Minibinder design against Host cell attachment-required protein

The target is Host cell attachment-required protein from Gammaproteobacteria, or possibly one domain of it.

Target sequence: MSDWIVIADASKAVIYLQDRIEGVFEEIMDLAHPEARLKAGDLVSDVQTIPEKSDPRHTENQRFARDIIARIRHALDTNEIRGFYLAAPPQFLGLLRDAMDERLRKALYRDLDKNLSGATHNEVIDAFA

Starting minibinder sequence: SSIYDALREAAETASPAERRKLYSVGMHLFFPVVARKNAGDGEDGEEAERERRRAKRFMKDLFSRLDALDAAQ

Backbone model:
């Protein structure tokens, strides 16, 4: 059973999978393969260009936030994960929090109102430390 | 601990593909320790904080070493 580290902004979300590994160096499983990560539940959302002359950008941001939360909820429902970490810029984190129900809030280990999109592994470590 | 030494040794002999796996393994094994809030202020809380700092230093050193090896390849 994995836990997730979700790094999101209004344009994209990247999910780091946290997996149970039997024999750290002898039995590293399929999650380390790029193909397996994409198939095993990796959520990589493409950036969508939304016209700025109407309010579909706000609506699309809300929809994207709900889609991210729905994917996390599905992972909790199917016991893919027990909990998750979340980082997003303040405004988008608000949309993510608004989409969470109480069960998701209880499964959220930590959240940060910080834009970590494009961050290195060391920058993610520093932010959550 | 032996896990820290094992990961460090693996990094030195890893192919580029194996180095990508070591980033993932490092995140999966130690990120929960690094990201955990202190359990309390007592002796157990102080030990947990020492463990957290050790794990943080190790992960940063490991990832910096992997980065250096990638740049040398």
């Amino acid at each position: 059973m994995s836990d997730w580290i979700v790094i999101a902004d209004a344009s994209k979300a990247v999910i780091y999978l946290q997996d149970r590994i039997e024999g750290v160096f002898e039995e590293i499983m399929d999650l380390a393969h790029p193909e397996a990560r994409l198939k095993a539940g990796d959520l990589v959302s493409d950036v969508q260009t939304i016209p700025e002359k109407s309010d579909p950008r706000h609506t699309e941001n809300q929809r994207f936030a709900r889609d991210i939360i729905a994917r996390i909820r599905h992972a909790l429902d199917t016991n893919e994960i027990r909990g998750f970490y979340l980082a997003a810029p303040p405004q988008f984190l608000g949309l993510l929090r608004d989409a969470m129900d109480e069960r998701l809030r209880k499964a959220l280990y930590r959240d940060l109102d910080k834009n970590l999109s494009g961050a290195t592994h060391n920058e993610v470590i520093d932010a959550f430390a | 601990s032996s896990i820290y030494d094992a990961l460090r040794e693996a990094a030195e002999t890893a192919s580029p593909a194996e180095r990508r796996k070591l980033y993932s393994v490092g995140m999966h094994l130690f990120f929960p320790v690094v990201a955990r809030k202190n359990a309390g202020d007592g002796e157990d809380g102080e030990e947990a904080e020492r463990e957290r700092r050790r794990a943080k230093r190790f992960m940063k050193d490991l990832f910096s070493r992997l980065d250096a090896l990638d740049a040398a390849q």

Every structure and outcome here reflects a computed prediction of the interface, and none comes from a laboratory measurement.

1. L29V+F63W, in binder helices 2 and 3, ranks lower than the starting design, which remains the baseline. Neither design is placed on the target with confidence, so contacts cannot explain the difference. One side chain shrinks while the other grows, and their effects cannot be separated.

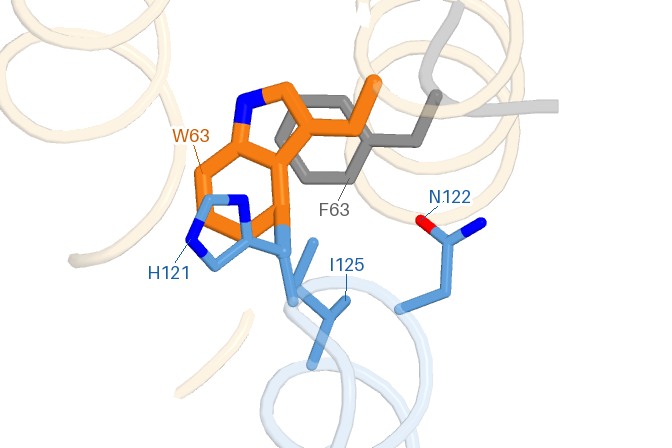
Binder F63W beside target H121, N122 and I125, with the old side chain in gray, the new one in orange and target residues in blue. Dashes in these pictures mark polar contacts in a single prediction; the text follows the consensus of the predictions, so the two can differ.

2. K60H, in binder helix 3, is a predicted gain. The binder now takes a definite position, with H60 resting against target N122, making a backbone hydrogen bond to it and also hydrogen bonding to target D126. A compact ring that can donate and accept hydrogen bonds plausibly fits this polar side of the target helix better than a long, flexible lysine. K60H joins the baseline.

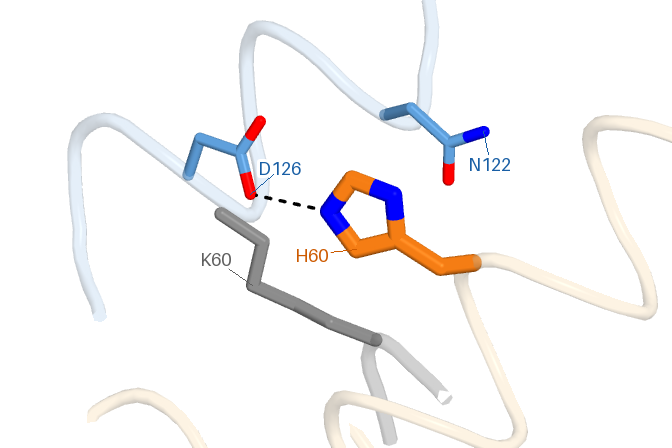
Binder K60H with target N122 and D126.

3. A10L, in binder helix 1, leaves the ranking about level. The alanine has no consistent partner, whereas the leucine reaches target I28. An added hydrophobic contact is evidently not always enough to improve a design, and the baseline keeps A10.

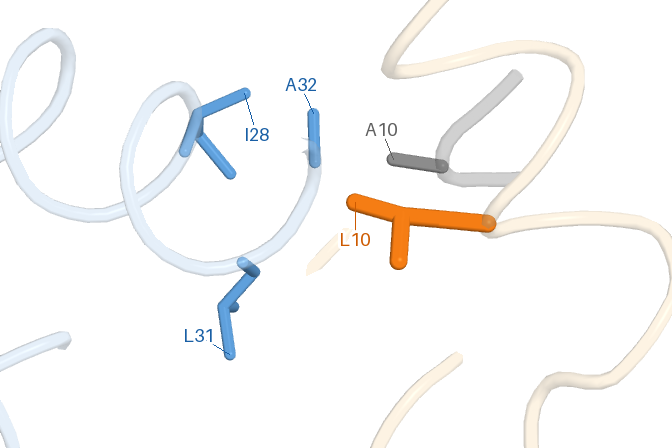
Binder A10L alongside target I28, L31 and A32.

4. K56I+S64Y, both in binder helix 3, ranks about the same as the baseline. Isoleucine lies against target A129 as lysine does. Tyrosine gives up the serine's hydrogen bond to target N122 and only grazes that residue, and the binder shifts position. The substitutions could be individually neutral or could offset each other, and neither is kept.

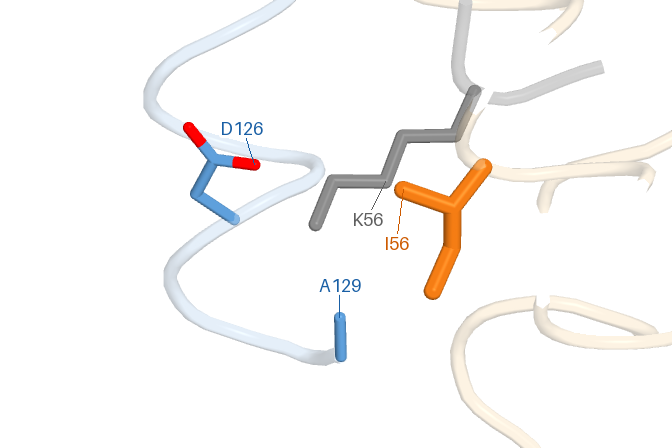
Binder K56I with target D126 and A129.

5. K56V+S64D, at the same positions, ranks higher and becomes the baseline. Valine only brushes target A129, while aspartate preserves the hydrogen bond to target N122, whose amide is a natural donor for a carboxylate. Elsewhere, binder loop residue K37 comes to rest on target R110, and binder H60 loses its backbone hydrogen bond to N122. A good acceptor at position 64 may help, but the gain belongs to the pair.

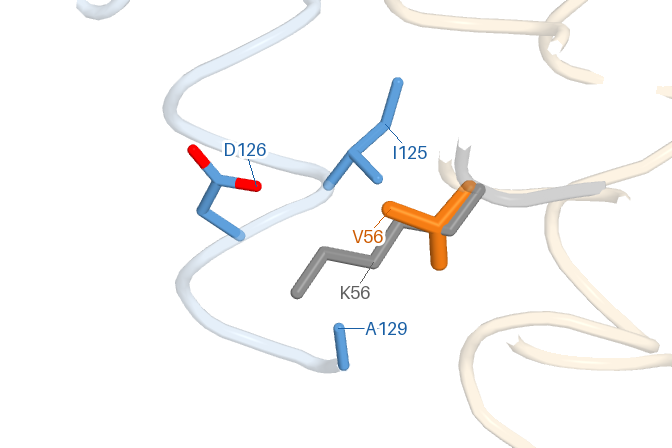
Binder K56V near target I125, D126 and A129.

6. A35N+H60K, in binder helices 2 and 3, brings a large predicted loss and is discarded. In the baseline, A35 nestles against target Y85 and F128 and makes a backbone hydrogen bond to target R110, while H60 engages target N122 and D126. The variant has no reliable placement. Disturbing separate parts of the interface at once may be the cause, though this variant alone cannot apportion the loss.

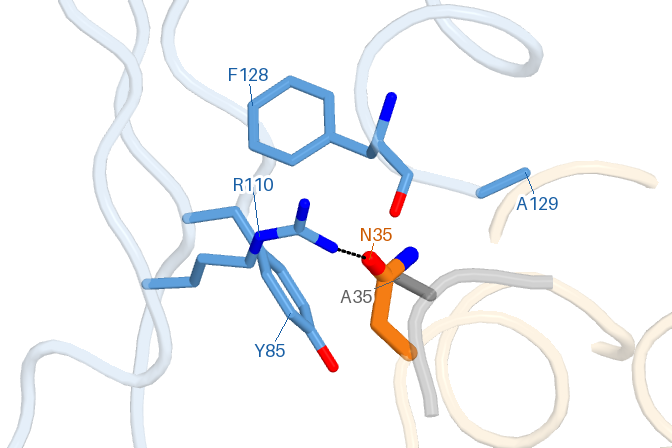
Binder A35N with target Y85, R110, F128 and A129.

7. H60G+F63L, both in binder helix 3, ranks far lower. Glycine removes the ring that meets target N122 and D126, and leucine replaces an aromatic side chain lying across target H121, N122 and I125. The prediction no longer settles on a docked arrangement, probably because too much of the surface facing the target helix changes. H60 and F63 stay.

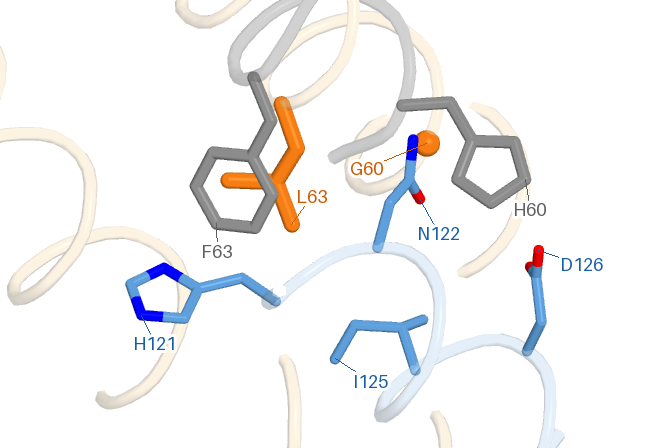
Binder H60G+F63L with target H121, N122, I125 and D126.

8. H60K alone is a predicted loss. Lysine forms a salt bridge with target D126 but lacks the histidine's packing against target N122. Binder M27 also parts from target H121, and binder F63 from target N122. Complementary charge apparently does not make up for the looser fit around it, so the baseline retains histidine.

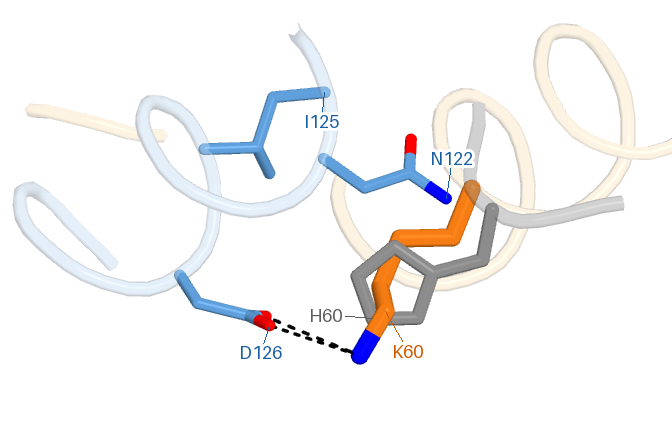
Binder H60K beside target N122, I125 and D126.

9. A35N alone ranks lower and is not kept. Asparagine still touches target Y85 and F128, and a hydrogen bond to target R110 takes the place of the alanine's backbone bond. The binder moves, and its H28 gains a hydrogen bond to target Q18. A larger, polar side chain may sit less comfortably against these aromatic rings than a methyl group. Each half of variant 6 is thus unfavorable by itself, though less so than the pair.

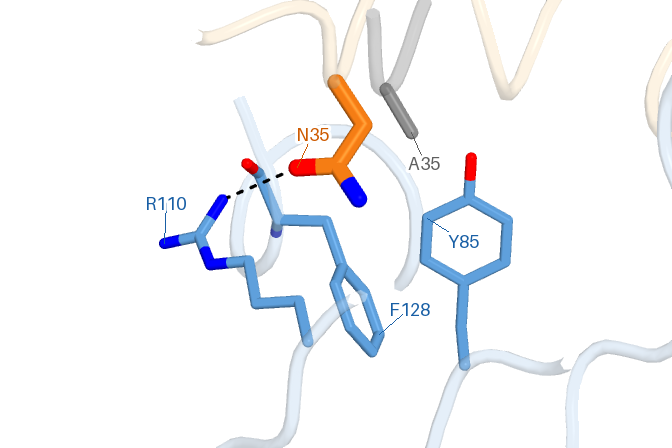
Binder A35N next to target Y85, R110 and F128.

10. K21M+H60K, in binder helices 2 and 3, gives a predicted loss. Binder K21 has a salt bridge with target E27, a hydrogen bond to the backbone of target G41 and contact with target L43. In the repositioned variant, methionine merely skims target I21, E22 and G23. Binder K60 lies against target N122 and pairs with D126, but binder M27 loses target H121 and I125, and binder F63 loses N122. Since H60K already ranks lower alone, the effect of K21M is unresolved. Both are dropped.

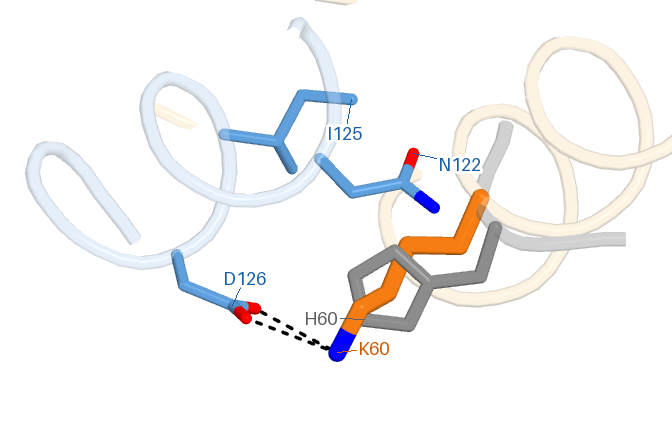
Binder H60K with target N122, I125 and D126.

11. A35Q, in binder helix 2, ranks below the baseline. Like asparagine, glutamine contacts target Y85 and F128 and hydrogen bonds to target R110 in place of the alanine's backbone bond. Binder H60 even regains its backbone hydrogen bond to target N122. The contacts do not clearly explain the loss, but the results for both amides suggest a preference for a small, nonpolar residue. A35 stays.

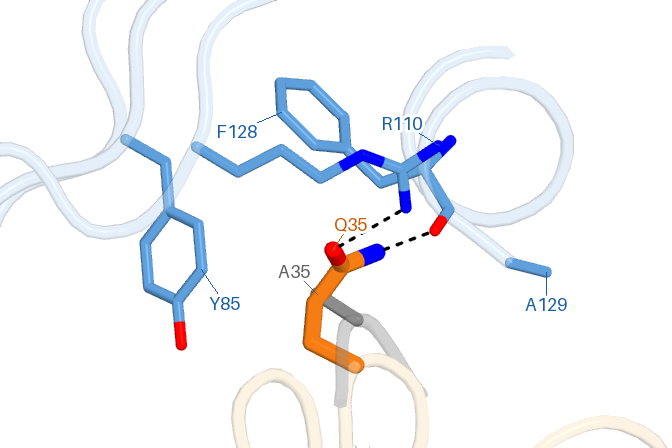
Binder A35Q among target Y85, R110, F128 and A129.

12. With A35F+V56K, in binder helices 2 and 3, the predicted loss is large. The binder cannot be placed reliably, and neither substitution is kept. Phenylalanine might seem a good partner for target Y85 and F128, but there may be no room for it where alanine fits. Lysine at binder position 56, near target A129, is compatible with docking in variant 2, which makes A35F the likelier cause without isolating it.

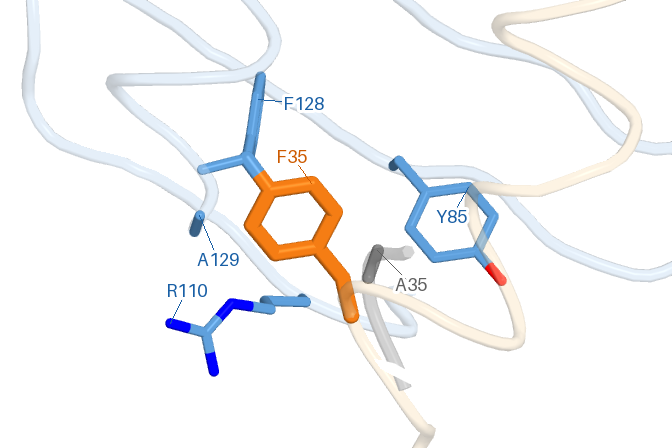
Binder A35F with target Y85, R110, F128 and A129.

13. H60F+F63I, in binder helix 3, ranks far below the baseline and is set aside. Its position on the target is uncertain. Phenylalanine keeps a ring at position 60 but cannot reproduce the hydrogen bond to target D126, and branched isoleucine lacks the flat face that F63 offers target H121, N122 and I125. As in variant 7, the positions change together, so the separate importance of F63 remains an inference.

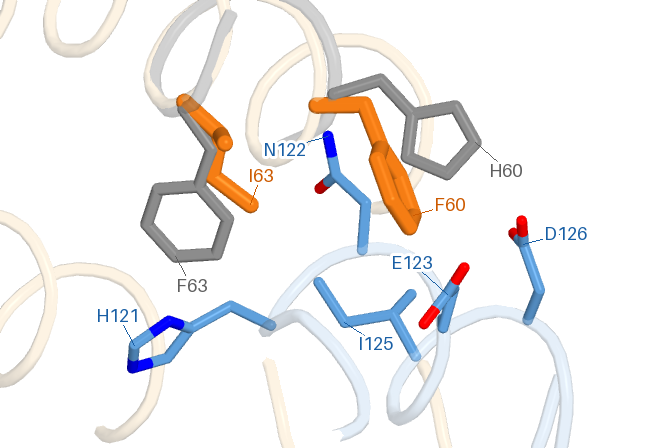
Binder H60F+F63I, superimposed on the baseline pose, with target H121, N122, E123, I125 and D126.

14. F31S+K37R, in binder helix 2 and the following loop, is a large predicted loss. Baseline F31 sits against target strand residues I5 and Y85 and helix residue F128, while K37 leans on target R110. The variant yields no dependable docking. Leaving a small, polar serine opposite a hydrophobic patch seems more disruptive than exchanging positive side chains, although neither substitution is tested alone. The baseline stands.

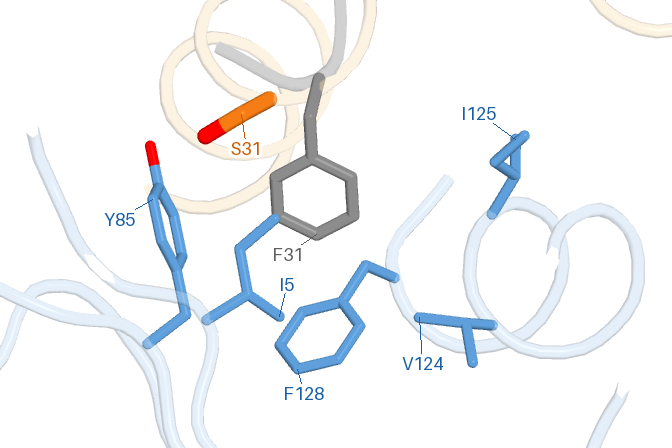
Binder F31S, superimposed on the baseline pose, with target I5, Y85, V124, I125 and F128.

15. A14E, in the loop after binder helix 1, makes no appreciable difference to the ranking. Neither alanine nor glutamate holds a consistent contact with the target, so the added charge probably lies outside the working interface. It is not carried forward.

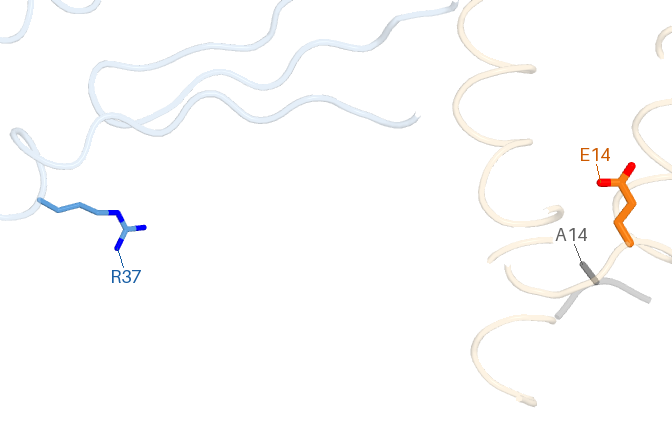
Binder A14E and target R37.

16. M59G, in binder helix 3, ranks higher and enters the baseline. Methionine rests on target I125, whereas glycine has only a glancing contact with target N122. The binder shifts, with its F31 gaining target V124 and its F63 losing target I125. Glycine usually destabilizes a helix and offers little to pack against, so the benefit may be indirect: removing bulk could let the neighboring side chains settle more favorably.

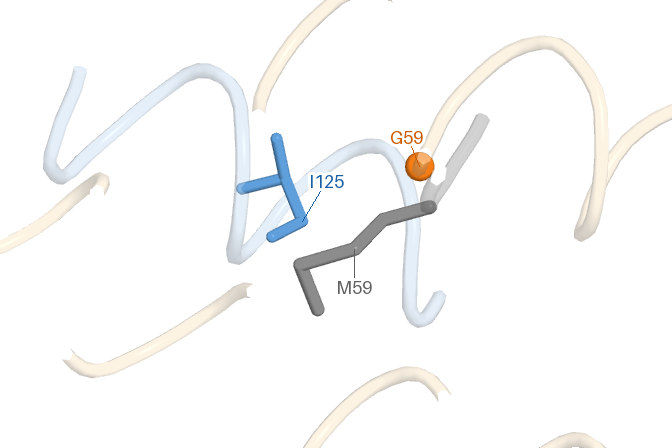
Binder M59G beside target I125.

17. H28L+V56Y, in binder helices 2 and 3, produces a large predicted gain. Where H28 touches target Q18, leucine meets target Y16, L17 and V24, a largely hydrophobic group that suits its nonpolar side chain. V56 by now lies against target I125; tyrosine keeps that contact, extends to target D126 and A129, and hydrogen bonds to D126. Binder S24 also settles against target E26, hydrogen bonding to its backbone and side chain. Either substitution could drive the gain, and both pass into the baseline.

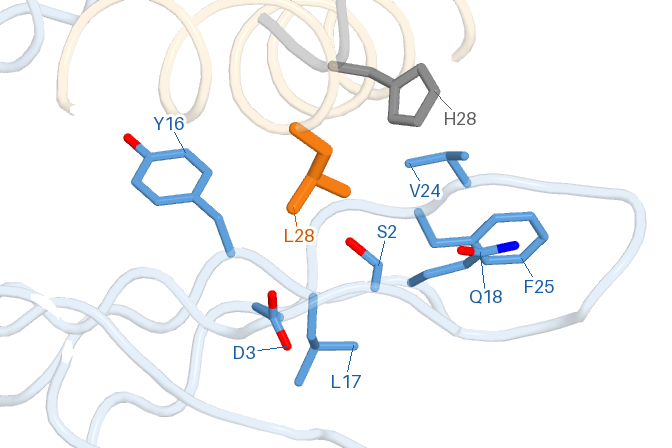
Binder H28L with target S2, D3, Y16, L17, Q18, V24 and F25.

18. L28F, in binder helix 2, ranks lower. Phenylalanine contacts target Q18, as histidine does at this position, instead of target Y16, L17 and V24. The binder moves, and its S24 loses all contact with target E26. Hydrophobicity alone therefore seems insufficient: leucine's shape appears to fit where neither ring does. L28 is retained.

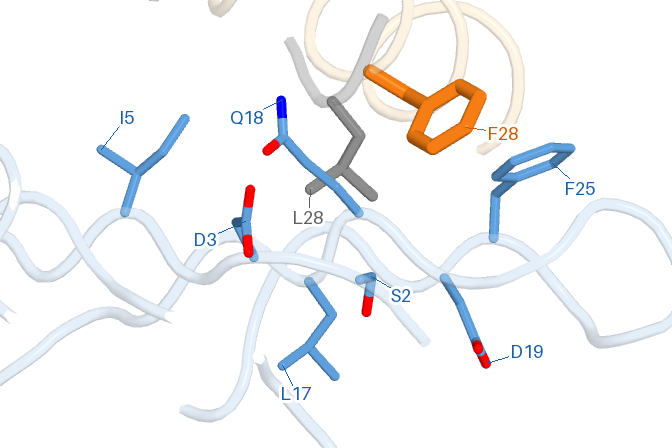
Binder L28F with target S2, D3, I5, L17, Q18, D19 and F25.

19. S24D, in binder helix 2, results in a predicted loss. The serine's packing and hydrogen bonds with target E26 disappear, aspartate touches target I28 instead, and binder V25 separates from target V24. A likely reason is that aspartate lacks the serine's hydroxyl donor and brings a negative charge toward a glutamate. The baseline keeps S24.

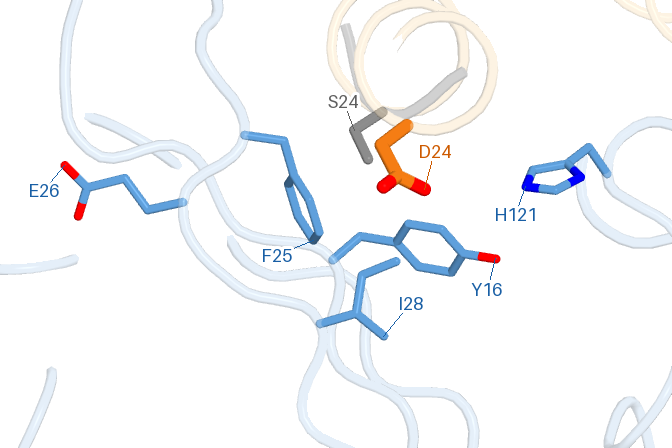
Binder S24D with target Y16, F25, E26, I28 and H121.

The best design overall is variant 17, which carries H28L+K56Y+M59G+K60H+S64D relative to the start. It ranks far higher than the starting design, and its interface is predicted with confidence.

Final sequence: SSIYDALREAAETASPAERRKLYSVGMLLFFPVVARKNAGDGEDGEEAERERRRAYRFGHDLFDRLDALDAAQ

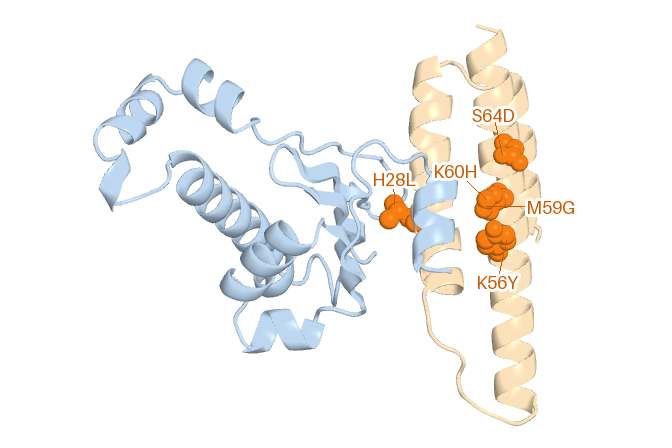
The whole final complex, with the target in pale blue, the binder in pale orange and side chains that differ from the start as orange spheres.

The predictions favor a binder whose helix 2 covers the target's hydrophobic surface with side chains of well-matched size. Binder F31 supplies a large aromatic ring against target I5, Y85, V124, I125 and F128, and binder M27 spans target Y16, H121, V124 and I125. Binder position 28 favors leucine against target Y16, L17 and V24. Position 35 favors a small alanine beside target Y85 and F128, with its backbone bonded to target R110, and position 24 favors a serine that can hydrogen bond to target E26. Binder Y23, V25 and V34 add packing, though they, like M27, are never varied.

On binder helix 3, the favored side chains combine packing with hydrogen bonds to the target's last helix. Binder H60 links target N122 and D126, binder Y56 covers target I125 and A129 while bonding to D126, and binder D64 offers an acceptor to N122. Binder F63 lies across target H121, N122 and, in the final model, I125 again. Position 59 does better with glycine than with methionine. Single substitutions support the choices at binder positions 24, 28, 35, 59 and 60, while the evidence at 31, 56, 63 and 64 comes from paired changes.

In the binder, the predictions argue against aspartate at 24, phenylalanine at 28, larger side chains at 35 and lysine at 60, despite its salt bridge. They also discourage, less directly, giving up the aromatic rings at 31 and 63. A new contact is most promising when it preserves the packing and hydrogen bonds around it.